The target was a PRD domain-containing protein from Propionispira.

Target sequence: MKTKVLQQILRDASLDAEGNVLLKKTLDDIEEILIDTRNCIPDERYLAVGHHMAEVIKRAQRGEVLAKIDQDTEDQIEGSYKEKSRNILTSLKSLGDTTTSSSEIILLAIHLQCASNGF

Starting nanobody, numbered sequentially along the chain: QVQLVETGGGLVQPGGSLKLSCAASGSDFLRWDSGWYRQAPGKQRELVATMDLFRPGGSEDSVKGRFTISRDNAKNTVYLQMNSLKPEDTAVYYCNAKMFNYTLKDYWGQGTQVTVSS

Predicted starting complex, target first:
Amino acid sequence: MKTKVLQQILRDASLDAEGNVLLKKTLDDIEEILIDTRNCIPDERYLAVGHHMAEVIKRAQRGEVLAKIDQDTEDQIEGSYKEKSRNILTSLKSLGDTTTSSSEIILLAIHLQCASNGF
Amino acid sequence: QVQLVETGGGLVQPGGSLKLSCAASGSDFLRWDSGWYRQAPGKQRELVATMDLFRPGGSEDSVKGRFTISRDNAKNTVYLQMNSLKPEDTAVYYCNAKMFNYTLKDYWGQGTQVTVSS
């Protein structure tokens, strides 16, 4: 990931120090996953994922719980992407149990599956 | 702010064809799932065809074999090809899409009139 893309994500997120550490860590883990896709991931996709991860951290810090994601959407997500999403979100458990909710796992998995398939 | 705009409706004779288009504004959003619905006068809105990003699409039984849904991801557009049109296909056709950026949200277009008359 380009340094200026990471700095833009951090600037836009406006997180506290703990949040910035967690954001950087999760973005490193996500980049490792996306490198295996053999595709050059555009900066815009990294920005979208970074903004999403910032919102995950903010929701956890605020104690916000997402509404359930419908079964039709969940059925479209391959289990491998849900597993990768769960692993990333588990690294945020210091912020509470909401980070590994079904809806959080599915939404991040959507980002991973879309990016890996060139969307 | 996402807007869906349907085009391609009109008046056609029985047996004719029309191709509806549903274009989405908001280039930073992905079209996750799409559907075409129709509402005839005095009837409830009904599903006609669906197309998901990662699952095969299809048409409902009432129009199977006559209507085909397709998508062009580069244009963020979904189409409904309608062949062998019948008077009972007369309705306002609505596009629905589930769009994705940070969350999934449903959007509806304003509708386009299709009239099949002898």

Nothing was measured in a lab, so every structure and effect described here is a computed prediction.

The first candidate carried the swap F54W in the binder's CDR2. F54 lay against target Q113, C114, N117 and F119 and made a backbone hydrogen bond to target Q76. The variant was compared with the parent sequence, the best design at the time, and its predicted binding was judged far worse. No reliable pose emerged, though the larger indole may have been a poor fit for the space the phenyl ring occupied.

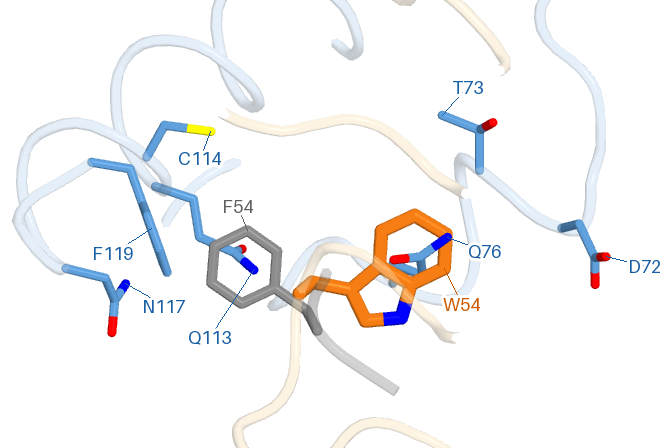
F54W overlaid on the parent pose near target Q76, Q113, C114, N117 and F119, with the old side chain gray, the new one orange and target residues blue. Each close-up shows one of several predicted models, with close polar atoms joined by dashes; the text goes by what most predictions agree on, which may be fewer bonds.

In CDR3, Y102L replaced a tyrosine that touched target H51 and H52 and hydrogen-bonded to H51. When it came to this swap, modelled binding got worse. The leucine could not be placed with confidence. It has neither a ring nor a hydroxyl, and a purely nonpolar side chain may have been a poor partner for the histidines.

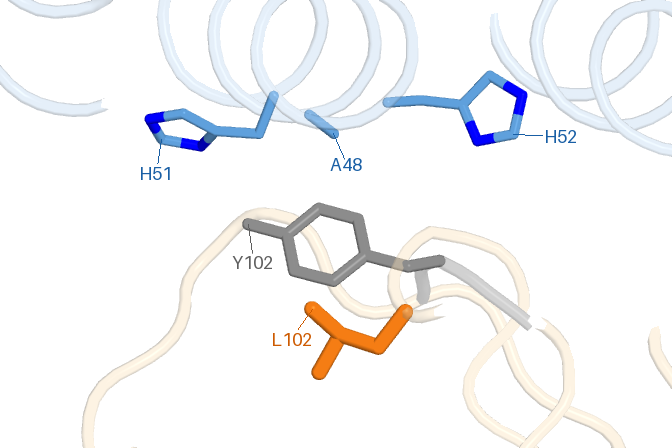
Y102L beside target A48, H51 and H52.

F54W + Y102R changed both the phenylalanine by target C114 and F119 and the tyrosine by target H51 and H52. Predicted affinity was greatly diminished versus the parent sequence, and the binding geometry was uncertain. F54W had been very costly alone and could account for the loss, so the effect of the arginine remained unknown.

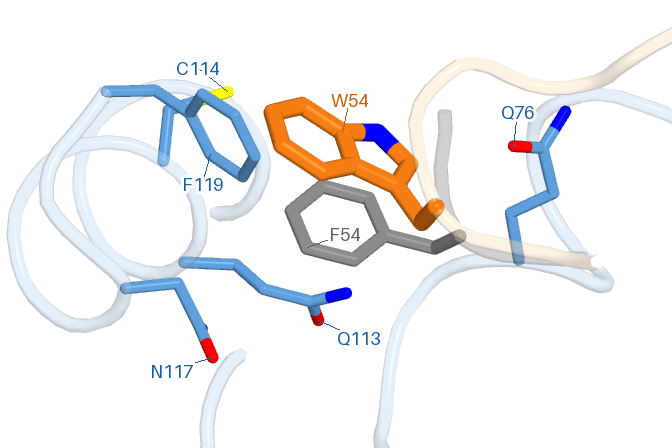
F54W from the double swap, overlaid on the parent pose near target Q113, C114, N117 and F119.

K98D reversed the charge of a CDR3 lysine that formed a salt bridge with target D70. Set against the parent sequence, the candidate was predicted to bind far worse. There was no dependable structure to inspect, but the likely cause was that an attraction to the target's aspartate had become a repulsion.

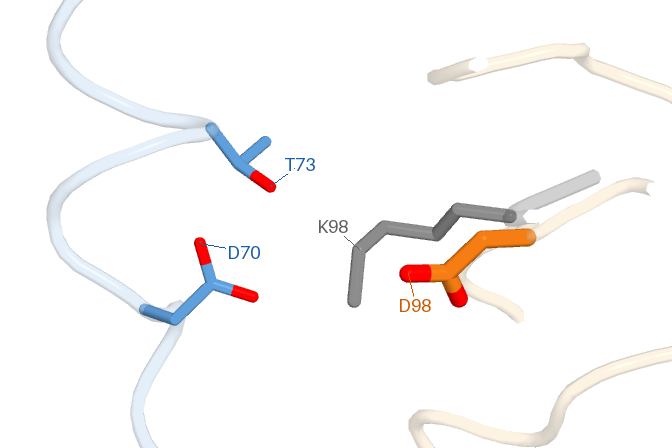
K98D near target D70 and T73.

D106T removed a negative charge from a CDR3 position that had no consistent contact with the target. With this swap, computed binding got better, and the candidate became the parent sequence. T106 made no lasting contact either, but binder K98 gained a hydrogen bond to target T73. Removing the aspartate may have freed that lysine to engage the target, although no direct contact explained the gain.

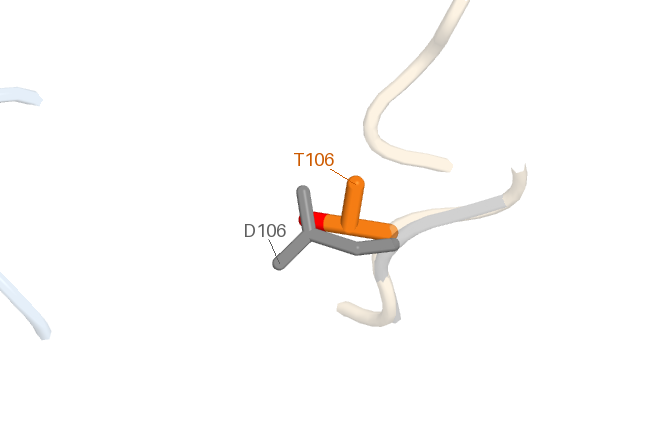
D106T, with no target residue close enough to be drawn.

F100L + Y102T made two CDR3 aromatics smaller. F100 rested on target I110 and H111, while Y102 now touched target H51, H52 and E55. Predicted affinity improved over the parent sequence, and both swaps were carried forward alongside D106T.

Each new residue kept its predecessor's packing partners, and T102 added backbone hydrogen bonds to target H52 and H111. Binder T103 reached target L107, while binder W32 and L104 lost touch with target I77 and T73, respectively. Smaller side chains may have let the loop's backbone settle closer, but neither swap was tested alone.

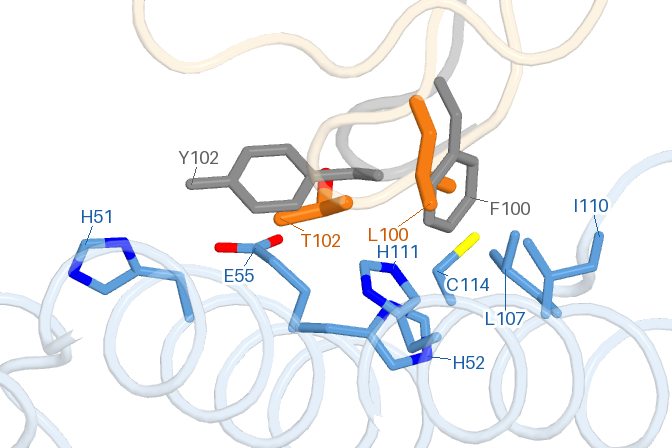
F100L + Y102T among target H51, H52, E55, I110 and H111.

W32F + L100Y altered the CDR1 tryptophan that spanned target T73, Q76, I110 and C114, along with the leucine on target I110 and H111. This variant was assessed against the parent sequence, and its modelled binding was judged far worse. F32 retained only target I110, and Y100 moved to target H52 and L107, hydrogen-bonding to the histidine. Binder L30 also lost target F119, and binder F54 lost target N117 while gaining Q76 and I77. The interface appeared to have shifted, and either swap could have been responsible.

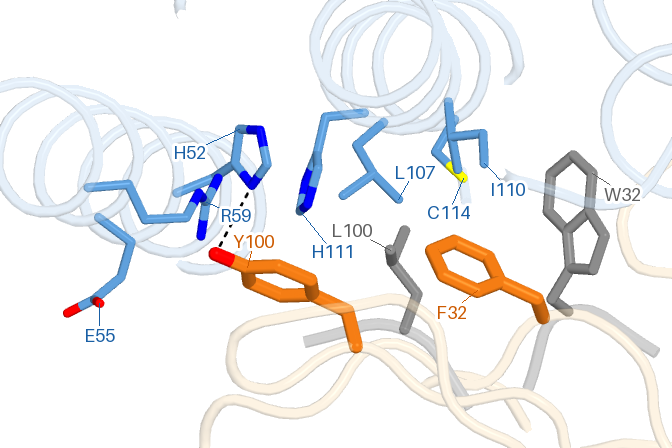
W32F + L100Y with target H52, L107, I110, H111 and C114.

L100M + L104P exchanged two CDR3 leucines that both touched target I110, with L100 also meeting target H111. For this pair, expected binding got much worse. M100 lay against target T73, L107 and I110 but left H111, and P104 touched target I69. Binder T102 lost its contact with target H51 and its backbone bond to H52, while binder D28 picked up H51. Proline may have distorted the loop, though its effect could not be separated from the methionine's.

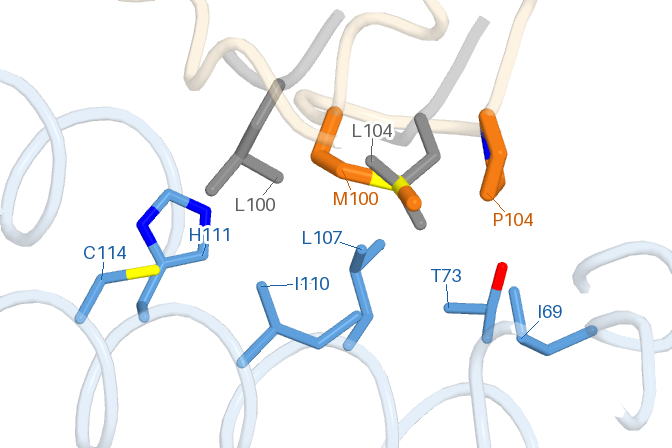
L100M + L104P near target I69, T73, L107, I110 and H111.

F54V put a short, branched side chain in place of the CDR2 ring that sat on target Q113, C114, N117 and F119. Computed affinity fell far below that of the parent sequence. The complex had no trustworthy pose. Valine was probably too short to cover this patch, which suggested that hydrophobic character alone was insufficient.

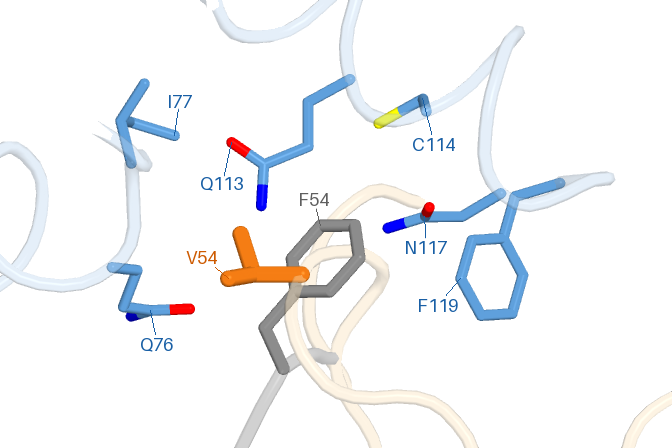
F54V beside target Q113, C114, N117 and F119.

L104V shortened the CDR3 leucine that touched target I110. Compared with the parent sequence, its predicted binding was judged worse. V104 met target L107 instead, and binder T103 lost its own contact there, although binder W32 regained target I77. The shorter side chain seemed to take over a neighbor's contact while covering less of the surface itself.

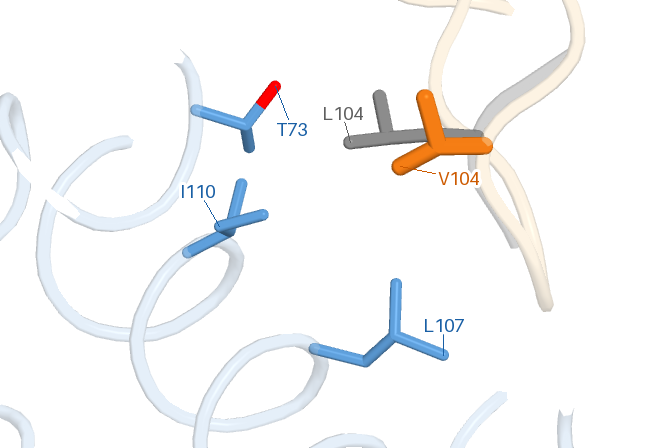
L104V with target T73, L107 and I110.

L100Y was then tried alone, replacing the leucine on target I110 and H111. Here, modelled binding got far worse. Tyrosine kept both partners, but binder T103 came away from target L107 and binder L104 from target I110. The bulkier side chain probably propped the rest of CDR3 off the helix. It therefore did not need W32F to cause a large loss.

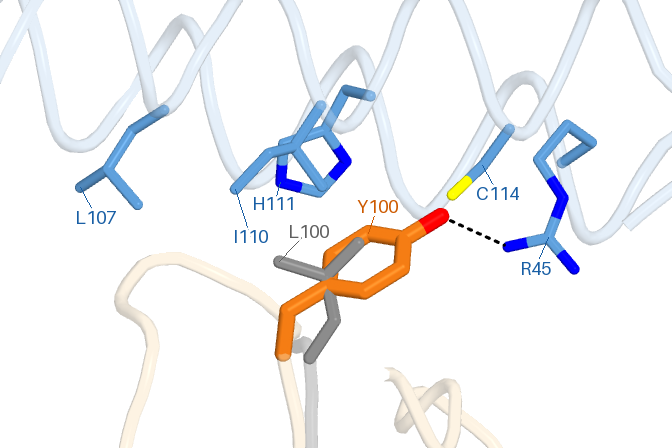
L100Y against target L107, I110, H111 and C114.

R55I + L100I removed a CDR2 arginine that formed a salt bridge with target D72 and touched Q76, and moved the branch point of the leucine on target I110 and H111. Expected affinity was sharply diminished versus the parent sequence. No convincing arrangement of the complex was found. Both the lost charge pair and the altered shape at binder position 100 were plausible causes.

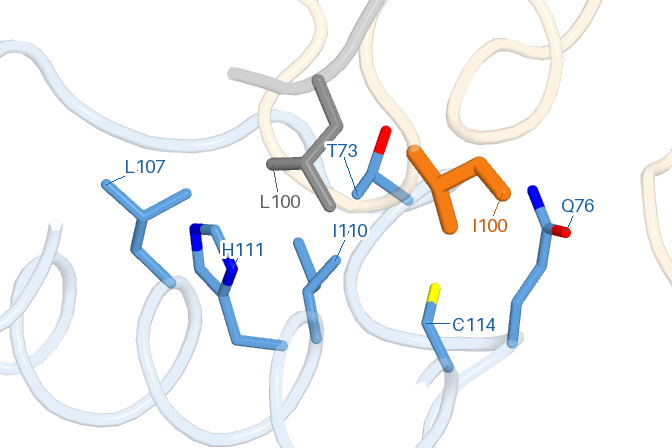
L100I from the double swap, overlaid on the parent pose near target L107, I110 and H111.

L100R placed a long, charged side chain where leucine met target I110 and H111. The candidate was weighed against the parent sequence, and its computed binding was judged far worse. Its contacts could not be established, but burying a charge against the target's nonpolar I110 was likely to be costly.

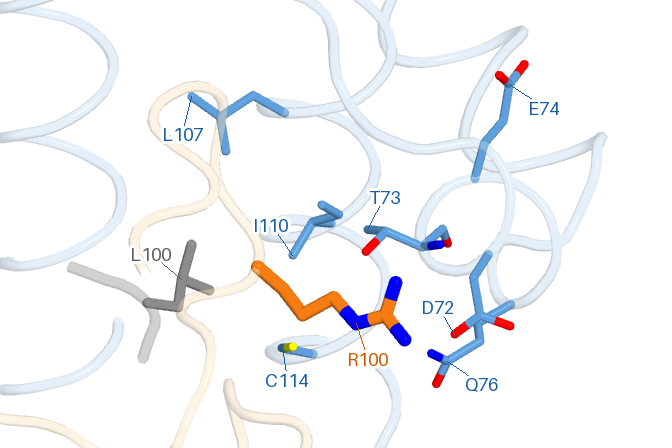
L100R overlaid on the parent pose among target T73, Q76, L107, I110 and C114.

F54N substituted a small amide for the ring on target Q113, C114, N117 and F119. With asparagine there, predicted binding got much worse, and the pose was unresolved. Larger, smaller and polar replacements had now all fared badly, suggesting that this patch suited the particular size and flat shape of phenylalanine.

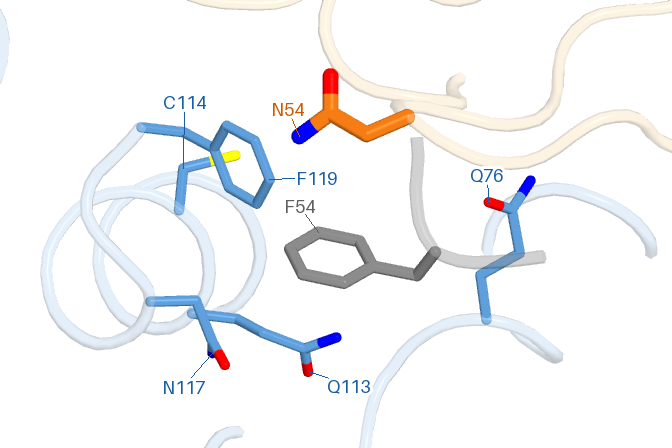
F54N overlaid on the parent pose beside target Q113, C114, N117 and F119.

D33S changed a CDR1 aspartate that hydrogen-bonded to target Q76 and sat near the like charge of target D72. Modelled affinity improved over the parent sequence, and the swap was kept. S33 had no persistent target contact. Binder T102 gained a backbone hydrogen bond to target R59 while losing one to H52 and its packing on H51. Target T73 regained contact with binder L104 but lost its bond to binder K98. Relief of charge repulsion probably outweighed the lost bonds.

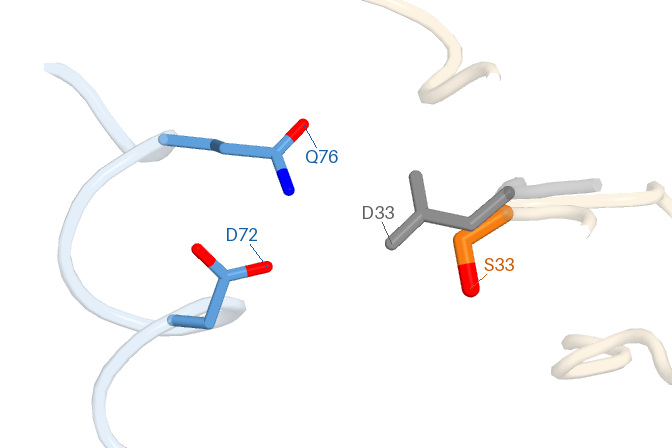
D33S near target D72 and Q76.

F54W + L104F enlarged both the ring on target Q113, C114, N117 and F119 and the leucine that now rested on target T73. Against the new parent sequence, predicted binding was judged far worse. W54 kept the same partners, and F104 spread across target I69, T73, L107 and I110. These broader contacts did not explain the loss, but the earlier result for F54W alone made tryptophan the likelier cause.

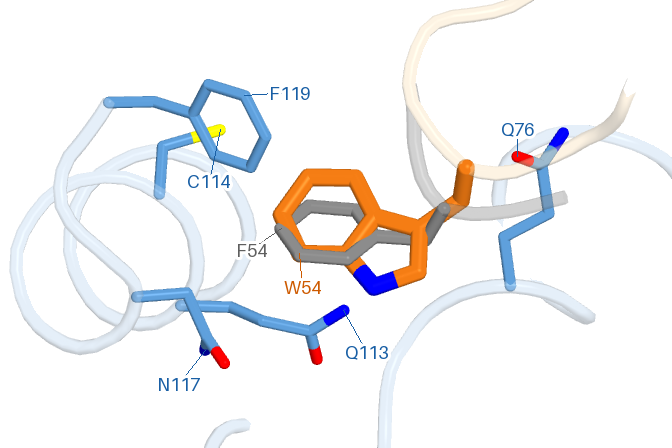
F54W from this pair, with target Q113, C114, N117 and F119.

L104I exchanged the leucine on target T73 for its isomer. In this case, expected binding stayed about where it was, and the parent sequence kept leucine. I104 shifted to target I69 and L107, while binder W32 gained hydrogen bonds with target T73 and Q76, and binder S33 with Q76. A nonpolar side chain of equal size apparently found a comparable fit.

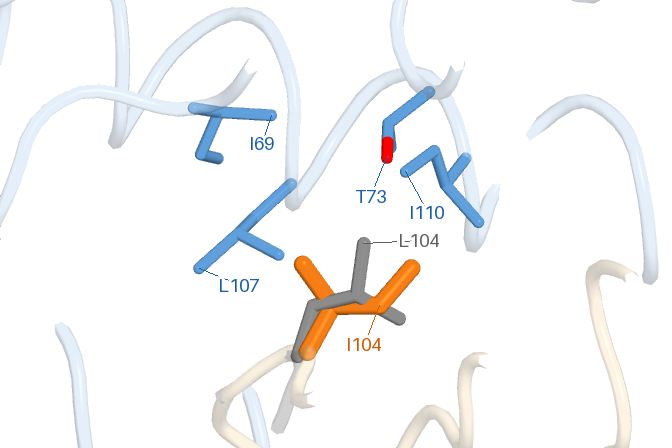
L104I among target I69, T73, L107 and I110.

T103I put a larger, nonpolar residue at a CDR3 position that only grazed target R59, L66 and L107. Computed affinity was greatly diminished versus the parent sequence. I103 settled on target L107 and I110, and CDR2 gained backbone bonds to target Q76. However, binder R55 lost its salt bridge to target D72, and binder L30 left target C114. Making room for isoleucine may have tilted the nanobody away from more valuable contacts.

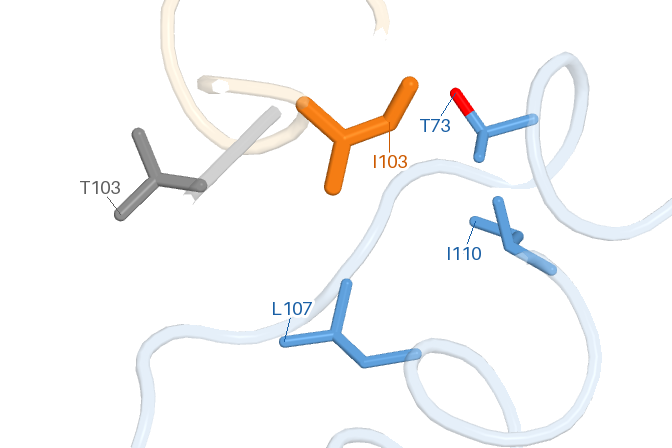
T103I near target T73, L107 and I110, with the parent binder overlaid on the new pose.

K98Y replaced the lysine paired with target D70 by a neutral aromatic residue. The variant was compared with the parent sequence, and its modelled binding was judged far worse. It yielded no credible pose. Together with K98D, this suggested that losing the positive charge was damaging even without added repulsion.

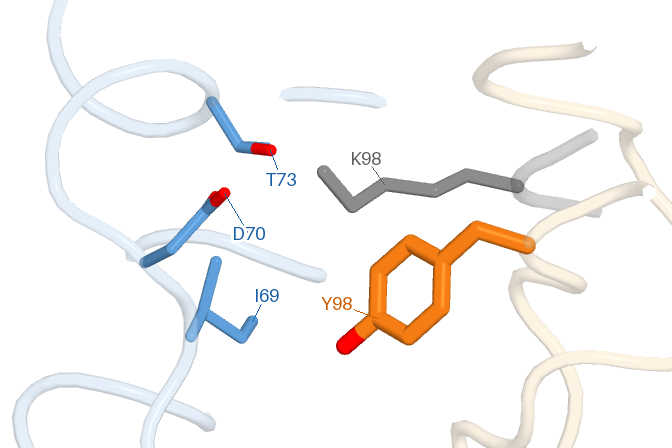
K98Y beside target I69, D70 and T73.

The best design overall carried D33S + F100L + Y102T + D106T. It had a confidently modelled interface and was predicted to bind far better than the starting nanobody.

Final sequence: QVQLVETGGGLVQPGGSLKLSCAASGSDFLRWSSGWYRQAPGKQRELVATMDLFRPGGSEDSVKGRFTISRDNAKNTVYLQMNSLKPEDTAVYYCNAKMLNTTLKTYWGQGTQVTVSS

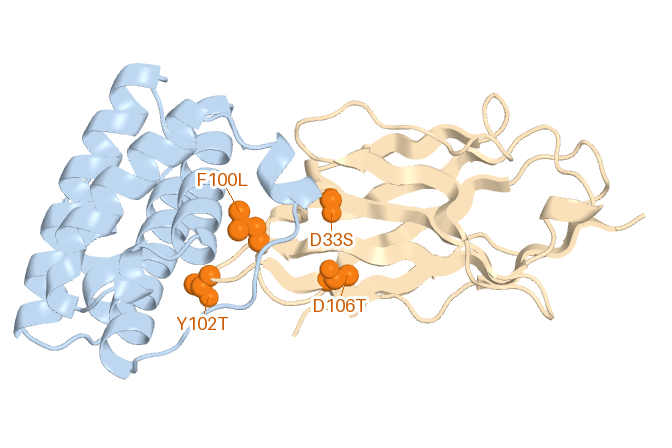
The final complex, with the target pale blue, the binder pale orange and the side chains of D33S + F100L + Y102T + D106T as orange spheres.

The predictions favored a binder that covered the target's I110, C114 and F119 surface with closely fitted nonpolar side chains. On the binder, that meant phenylalanine at 54 and leucine at 100, supported by L30, W32 and L53, although those three were never varied alone. L100 arrived together with threonine at 102, in a loop where N101 and T102 made backbone hydrogen bonds to target H111 and R59, respectively. Binder position 104 accepted leucine or isoleucine, with valine less favored.

Near the target's acidic D70 and D72, the predictions favored keeping binder K98 and probably R55 as salt-bridge partners. They also preferred small, neutral polar residues to aspartate at binder positions 33 and 106. The binder changes to avoid were loss of the charge at 98, tryptophan or small residues at 54, tyrosine or arginine at 100, and isoleucine at 103. Added bulk sometimes brought more contacts, but the predicted gains came from smaller side chains and less negative charge.